Side-chain edits in a minibinder against a STAS domain-containing protein

A serine in one helix of the target, a STAS domain-containing protein, meets both helices of the 69-residue minibinder considered here. Around this small polar residue lies a surface of leucine, methionine, valine and threonine side chains, interspersed with charged ones.

Target sequence: MSFIAYSNDTHTVIEVDAPHFDAKTVPSFRQCIDGLDDSLNRCMLLDLTSVTFMDSSALGALMALRKTHQCDTICLITESVPVLQLLKVTKVDQLVTVYPDLEQAITAN

Starting binder sequence: NDALRRRLRRLQRAAERHGERWYRALIRDLNVPLDDSDESERAREAHERTIRALARILRQIHDVTQALA

A model of the two together, with the target as the first chain:
């Protein structure tokens, strides 16, 4: 299973346990989100530590959560240059906050 | 290889343009209702087109970058 998700009163954390988060894995991402109890927390932390490639299809699916689940805050955890480049060219870096590790993301939120 | 480097520069400029188009399409799609109306469907489809266009460019950048390595 490429996606591991868990939630508490303040955060939903989604861990992507795969080197690629792209159009081929988006259906599994959606199934993971659908499997969460009742509602997605308004603060979502996407742990992309293991991800070396992400495409705009995966990014679009992530951003759609603002509309479909009213996810107000999305934080990404990554140091991957290709992922950071995607965020920059899409300007998503202006819509989300990026942290180098999960502990910093949790502490700040 | 000069030809590959020139192609890479062209692809990077295209990625900037298509990334902006992707962003604008995303914002538009976020601002329409989540329903089956024609307007909502068109916004989703427009965003999907920008997703495919940008994905093609980023894959080409990847391929050229590997060829230069």
């Amino acid at each position: 299973m490429s996606f591991i998700a868990y939630s508490n009163d303040t955060h939903t954390v989604i861990e992507v346990d795969a080197p690629h988060f792209d159009a081929k894995t988006v259906p599994s991402f959606r199934q993971c989100i659908d499997g969460l109890d009742d509602s997605l927390n308004r603060c979502m932390l996407l742990d992309l530590t293991s991800v070396t490639f992400m495409d705009s299809s995966a990014l679009g699916a992530l951003m759609a959560l603002r509309k479909t689940h009213q996810c107000d805050t999305i934080c990404l955890i990554t140091e991957s240059v290709p992922v950071l480049q995607l965020l920059k060219v899409t300007k998503v870096d202006q819509l989300v906050t990026v942290y180098p590790d999960l502990e910093q993301a949790i502490t700040a939120n | 290889n000069d030809a590959l480097r020139r192609r890479l520069r062209r692809l990077q400029r295209a990625a900037e343009r298509h990334g902006e188009r992707w962003y604008r399409a995303l914002i538009r799609d976020l601002n329409v209702p989540l329903d089956d109306s024609d307007e909502s469907e068109r916004a989703r489809e427009a965003h999907e087109r920008t997703i495919r266009a940008l994905a093609r460019i980023l894959r080409q950048i990847h391929d050229v970058t590997q060829a230069l390595a």

All structures and binding changes described here are predictions from a computational model, and none is an experimental observation.

The serine is target S56. In the starting design, binder W22 reaches it from the first helix, and binder I51 and L54 from the second. The first helix also places Y23 against target T90, K91 and L95, and L26 against target M63. Binder D29 and the loop residues V32 and L34 gather around target K67. Each variant makes one edit to the parent sequence, meaning the best design so far, and is compared with it.

1. D2M, at the beginning of the binder's first helix, is predicted to improve binding. Neither the aspartate nor the methionine keeps up any contact with the target, so the interface does not explain the gain. The edit removes a negative charge and supplies a residue that generally sits well in helices, which may have an indirect effect. M2 is carried forward.

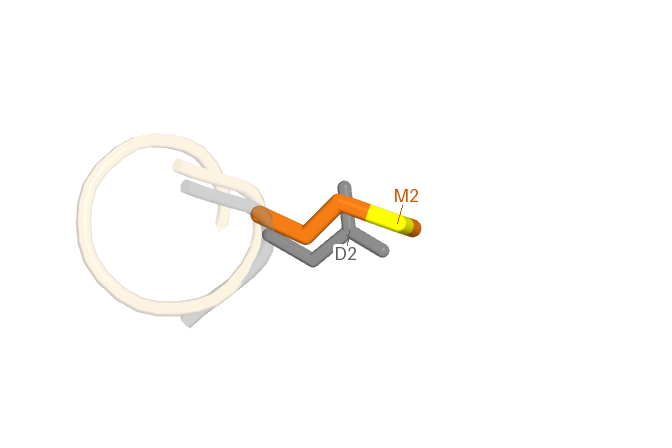
Binder edit D2M, with the old side chain in gray and the new one in orange; target residues, blue in close-ups, are too distant to be drawn here. The close-ups each come from a single predicted structure, whose polar contacts are dashed; the discussion ignores those that don't recur across predictions.

2. E41R, a charge reversal early in the second helix, is also expected to help. Position 41 has no lasting contact with the target before or after the edit. Farther along the helix, however, the backbone of binder A55 gains a hydrogen bond to target S56, and binder H62 comes to rest against target F53. A reasonable inference is that the edit alters how this helix settles onto the target. R41 joins M2 in the parent sequence.

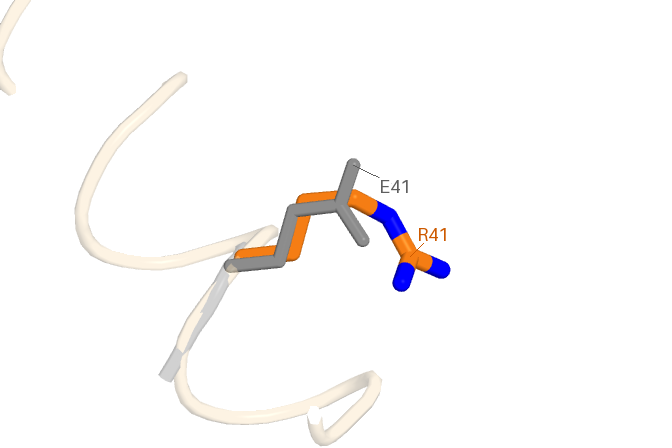
Binder edit E41R, with no target residue near enough to be shown.

3. I51T, in the second helix, is predicted to improve binding greatly. Threonine does what isoleucine does here, lying against target S56 and S57 while its backbone hydrogen-bonds to S56. The new contacts appear elsewhere, between binder A55 and target D55 and between binder L58 and target L86. Threonine keeps the branched shape of isoleucine but is smaller and carries a hydroxyl group, so it may suit the polar serines better and let the helix sit closer. The parent sequence takes up T51.

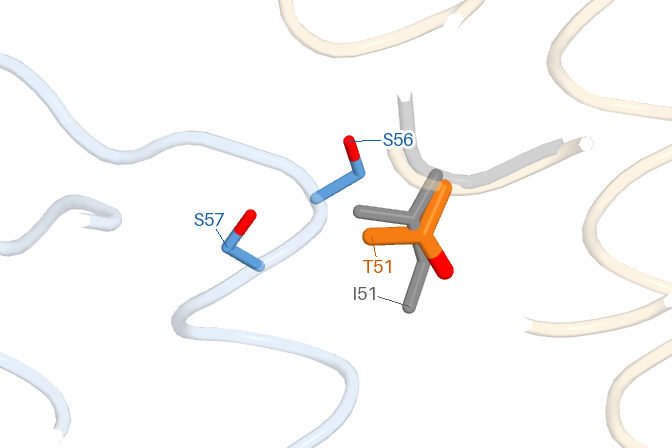
Binder edit I51T beside target S56 and S57.

4. With D29E, near the end of the first helix, predicted binding stays about the same. Both residues hydrogen-bond to target K67 through the binder's backbone. Lengthening the side chain by a methylene group preserves that backbone and the negative charge, which probably explains the tolerance. The parent sequence keeps D29.

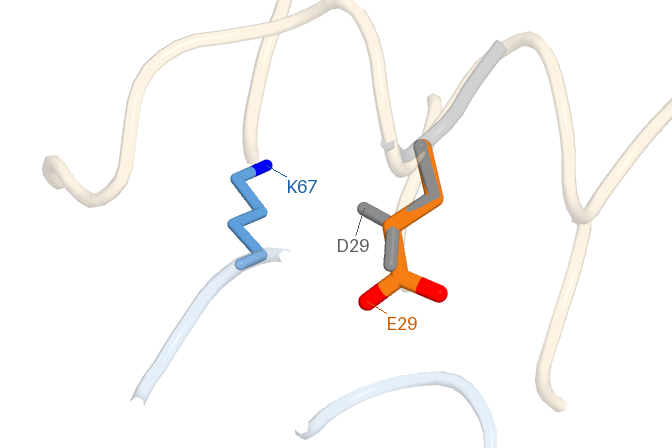
Binder edit D29E with target K67.

5. L54Q, in the second helix, is expected to hurt binding. Glutamine still lies against target S56, as leucine does, so no lost contact accounts for the result. The likelier cause is chemical: an amide in a sheltered spot gives up hydrogen bonds to water and may find no replacements, whereas leucine is favorably buried. L54 stays.

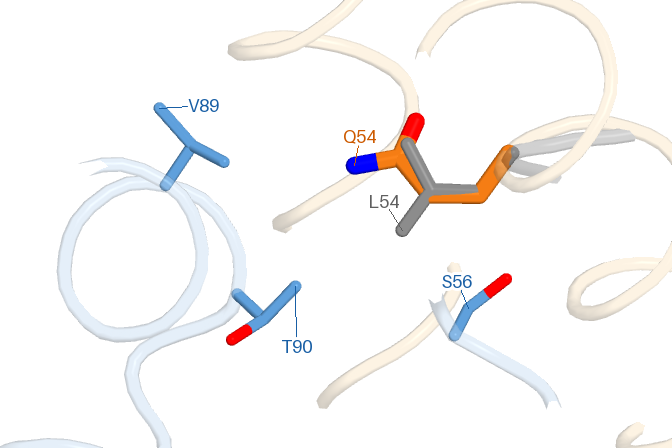
Binder edit L54Q, shown with target S56, V89 and T90.

6. A15I, in the first helix, makes no appreciable difference to predicted binding. Alanine only grazes target V89, while the larger isoleucine rests firmly against it. Pairing two nonpolar side chains is often useful, but this contact may be too peripheral to matter, or its benefit may be offset by isoleucine's weaker preference for helices. The edit is not kept.

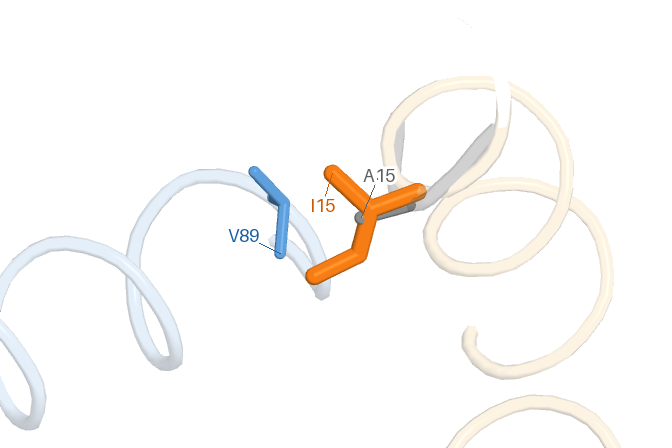
Binder edit A15I next to target V89.

7. E16G, at the next position, is expected neither to help nor to hurt. Glutamate and glycine alike have only a glancing contact with target V89, so removing the side chain seems to cost the interface little. Glycine tends to loosen helices, but no such penalty shows in this prediction. The parent sequence retains E16.

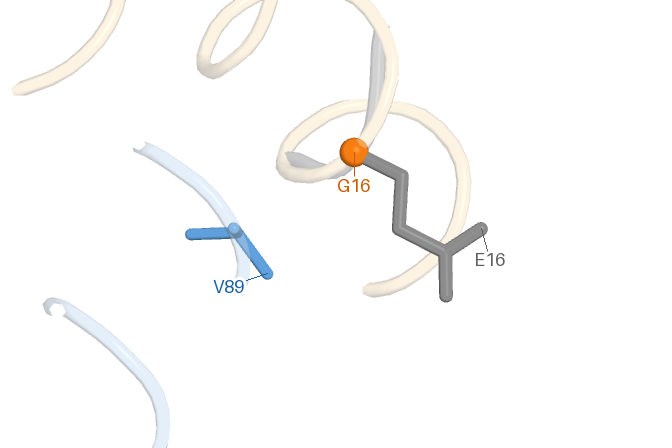
Binder edit E16G and target V89.

8. L54P is predicted to impair binding severely. Leucine lies against target S56 in the parent sequence, but the variant cannot be placed reliably on the target, so its contacts are unknown. Proline lacks the amide hydrogen needed for helical hydrogen bonding, and it probably distorts the second helix where T51 and A55 engage the target serine. Like glutamine, it also takes away leucine's large nonpolar side chain. L54 is retained.

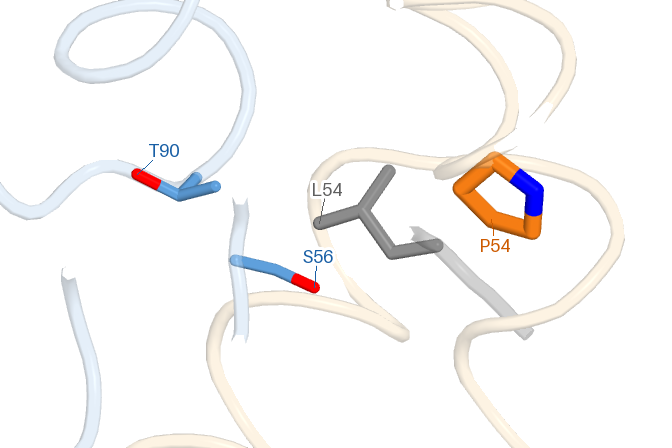
Binder edit L54P, with target S56 and T90 drawn.

9. W22F, in the first helix, leaves predicted binding essentially unchanged. Tryptophan covers target S56, L59, T90 and V92, and the smaller phenylalanine keeps all of these except V92. Meanwhile, binder I27 gains contact with target L95, and binder L30 with target K67. The smaller aromatic ring appears sufficient, perhaps because the neighboring contacts make up for the loss. With no advantage to the edit, W22 remains.

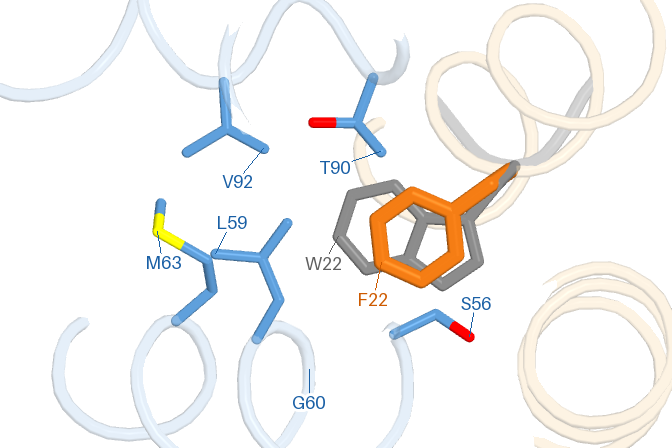
Binder edit W22F among target S56, L59, G60, M63, T90 and V92.

10. L34F, in the loop between the binder's helices, is predicted to be neutral. Leucine touches target K67 and T68, whereas phenylalanine touches only K67. Either nonpolar side chain can plausibly lie along the hydrocarbon part of the lysine, and the contact with T68 seems dispensable in this setting. The parent sequence keeps L34.

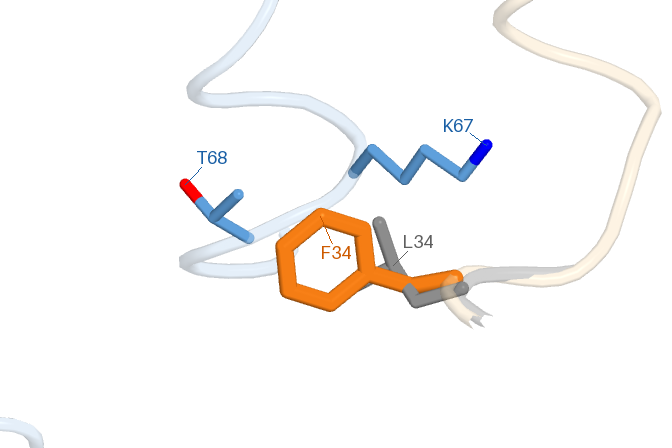
Binder edit L34F near target K67 and T68.

11. R59Q, in the second helix, is expected to have little effect on binding. Arginine forms a salt bridge with target D22 and leans on target F53. Glutamine loses the bridge and merely brushes the ring, so the contacts alone would suggest a penalty. One possible explanation is that salt bridges open to water often contribute little, because both charges are well solvated when apart. R59 stays in place.

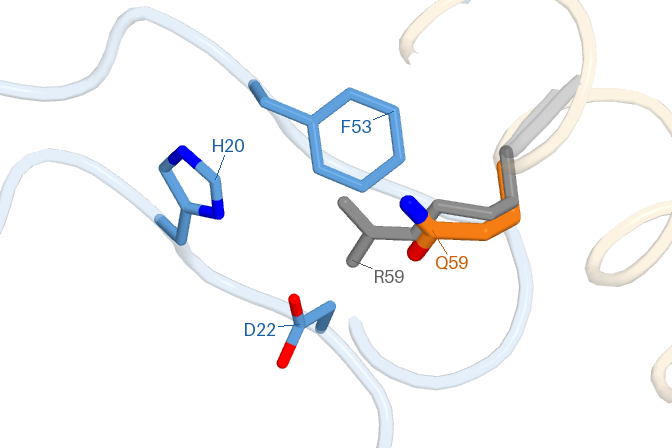
Binder edit R59Q with target H20, D22 and F53.

12. For Y23S, in the first helix, the model predicts binding on a par with the parent sequence. Tyrosine spreads across target T90, K91 and L95. Serine gives up that packing and instead hydrogen-bonds to the backbone of T90. The polar bond may compensate for the missing ring, or the ring may contribute less than its size suggests. The edit is not carried forward.

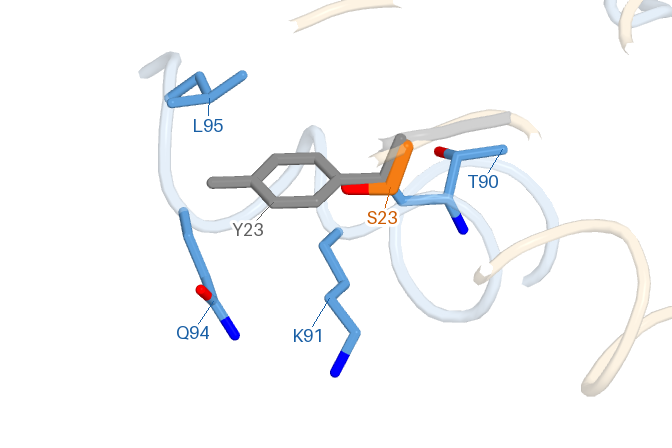
Binder edit Y23S, shown with target T90, K91, Q94 and L95.

13. L58N, in the second helix, is predicted neither to improve nor to impair binding. Leucine contacts target F53, D55 and L86. Asparagine keeps F53 and D55, loses L86 and adds a hydrogen bond to the backbone of target S56. The comparison with L54Q is instructive: here the new amide finds a partner, which may offset the loss of nonpolar contact. L58 remains in the parent sequence.

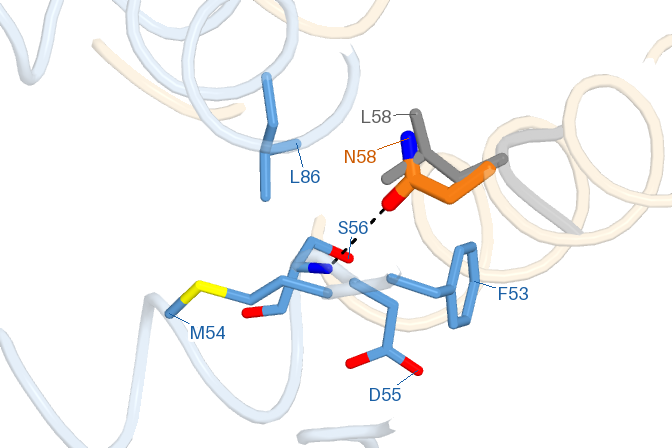
Binder edit L58N among target F53, M54, D55, S56 and L86.

14. L58V likewise leaves expected binding about where it is. The shorter valine still meets target F53 and D55 but no longer reaches L86, and it gains no hydrogen bond in return. Taken together, the edits at position 58 suggest that the L86 contact is worth little by itself, and that asparagine may have had little loss to offset. Leucine is again kept.

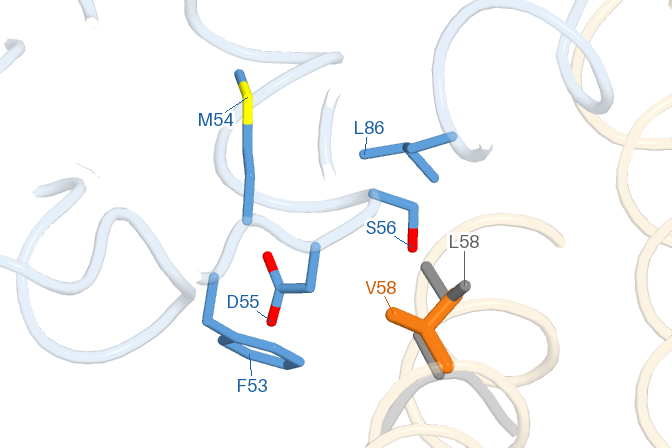
Binder edit L58V among target F53, M54, D55, S56 and L86.

15. L30P, toward the end of the first helix, is expected to hurt binding badly. Leucine only skims target M63 and K67, and proline skims K67 alone, so little changes at the position itself. Elsewhere, the backbone of binder V32 loses its hydrogen bond to target K67, and binder L58 parts from target L86. Since the latter loss is tolerated in other variants, the more likely cause is a distortion of the helix end and the loop that holds the lysine. The edit is discarded.

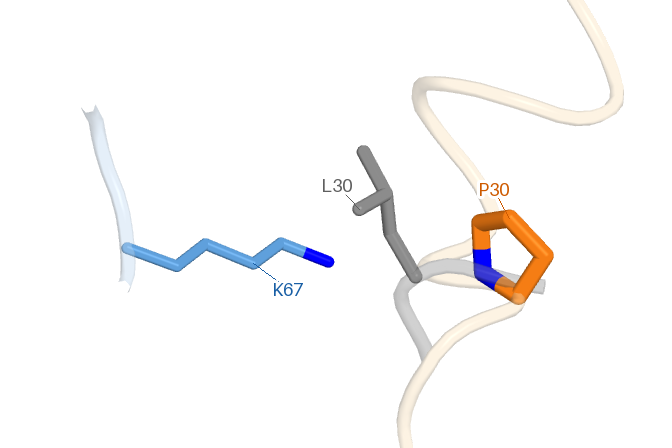
Binder edit L30P near target K67, with the old binder superimposed on the new pose.

16. E16I brings no real change in predicted binding. Isoleucine, like glutamate, scarcely reaches target V89, so its nonpolar surface apparently goes unused. An acidic residue, a glycine and a branched hydrophobic residue all fare alike here, which suggests that position 16 lies at the fringe of the interface. E16 is retained.

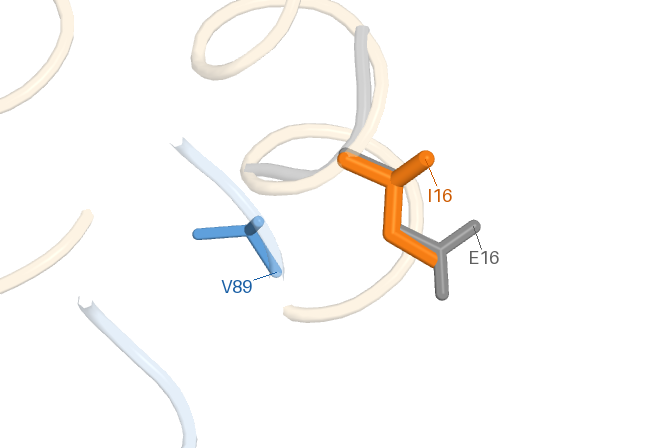
Binder edit E16I and target V89.

The best design overall is variant 3, which carries D2M, E41R and I51T. It is predicted to bind far better than the starting design, and its interface is modelled with confidence.

Final binder sequence: NMALRRRLRRLQRAAERHGERWYRALIRDLNVPLDDSDESRRAREAHERTTRALARILRQIHDVTQALA

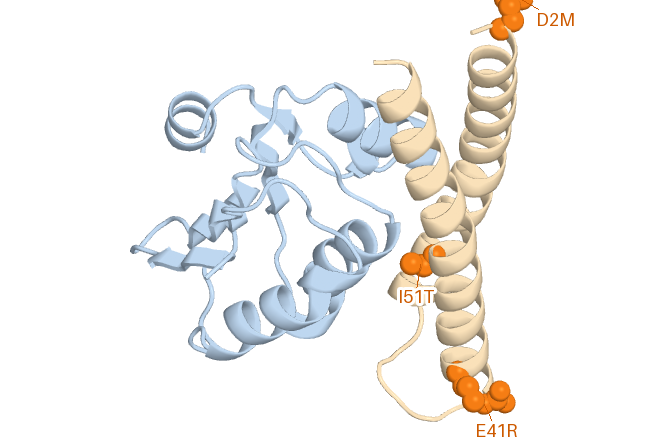
The whole final complex, with the target in pale blue, the binder in pale orange and the side chains that differ from the start as orange spheres.

The predictions favor a binder whose second helix fits closely around target S56. Binder T51 and A55 hydrogen-bond to that serine through their backbones, while L54 lies against it. These neighboring positions call for different chemistry: small, polar threonine is much preferred to isoleucine at 51, but nonpolar leucine is preferred to glutamine at 54. Farther along, binder L58, R59 and H62 surround target F53. This patch is more forgiving, accepting asparagine or valine at 58 and glutamine at 59.

On the first helix, binder W22, Y23 and L26 cover the surface formed by target L59, M63, T90, V92 and L95. Either aromatic residue tried serves at 22, and a hydrogen-bonding serine can stand in at 23, while L26 is untested. Target K67 is held by the backbones of binder D29 and V32, with leucine or phenylalanine alongside at 34. Each of these tolerated edits is assessed singly, so they may not be harmless in combination.

Away from the interface, the predictions favor methionine at binder position 2 and arginine at 41, apparently for indirect reasons, and they give no reward for extra nonpolar bulk at 15 or 16. The edits to avoid are a polar amide at 54 and, above all, proline at 30 or 54, where it probably disturbs the backbone that engages target K67 and S56.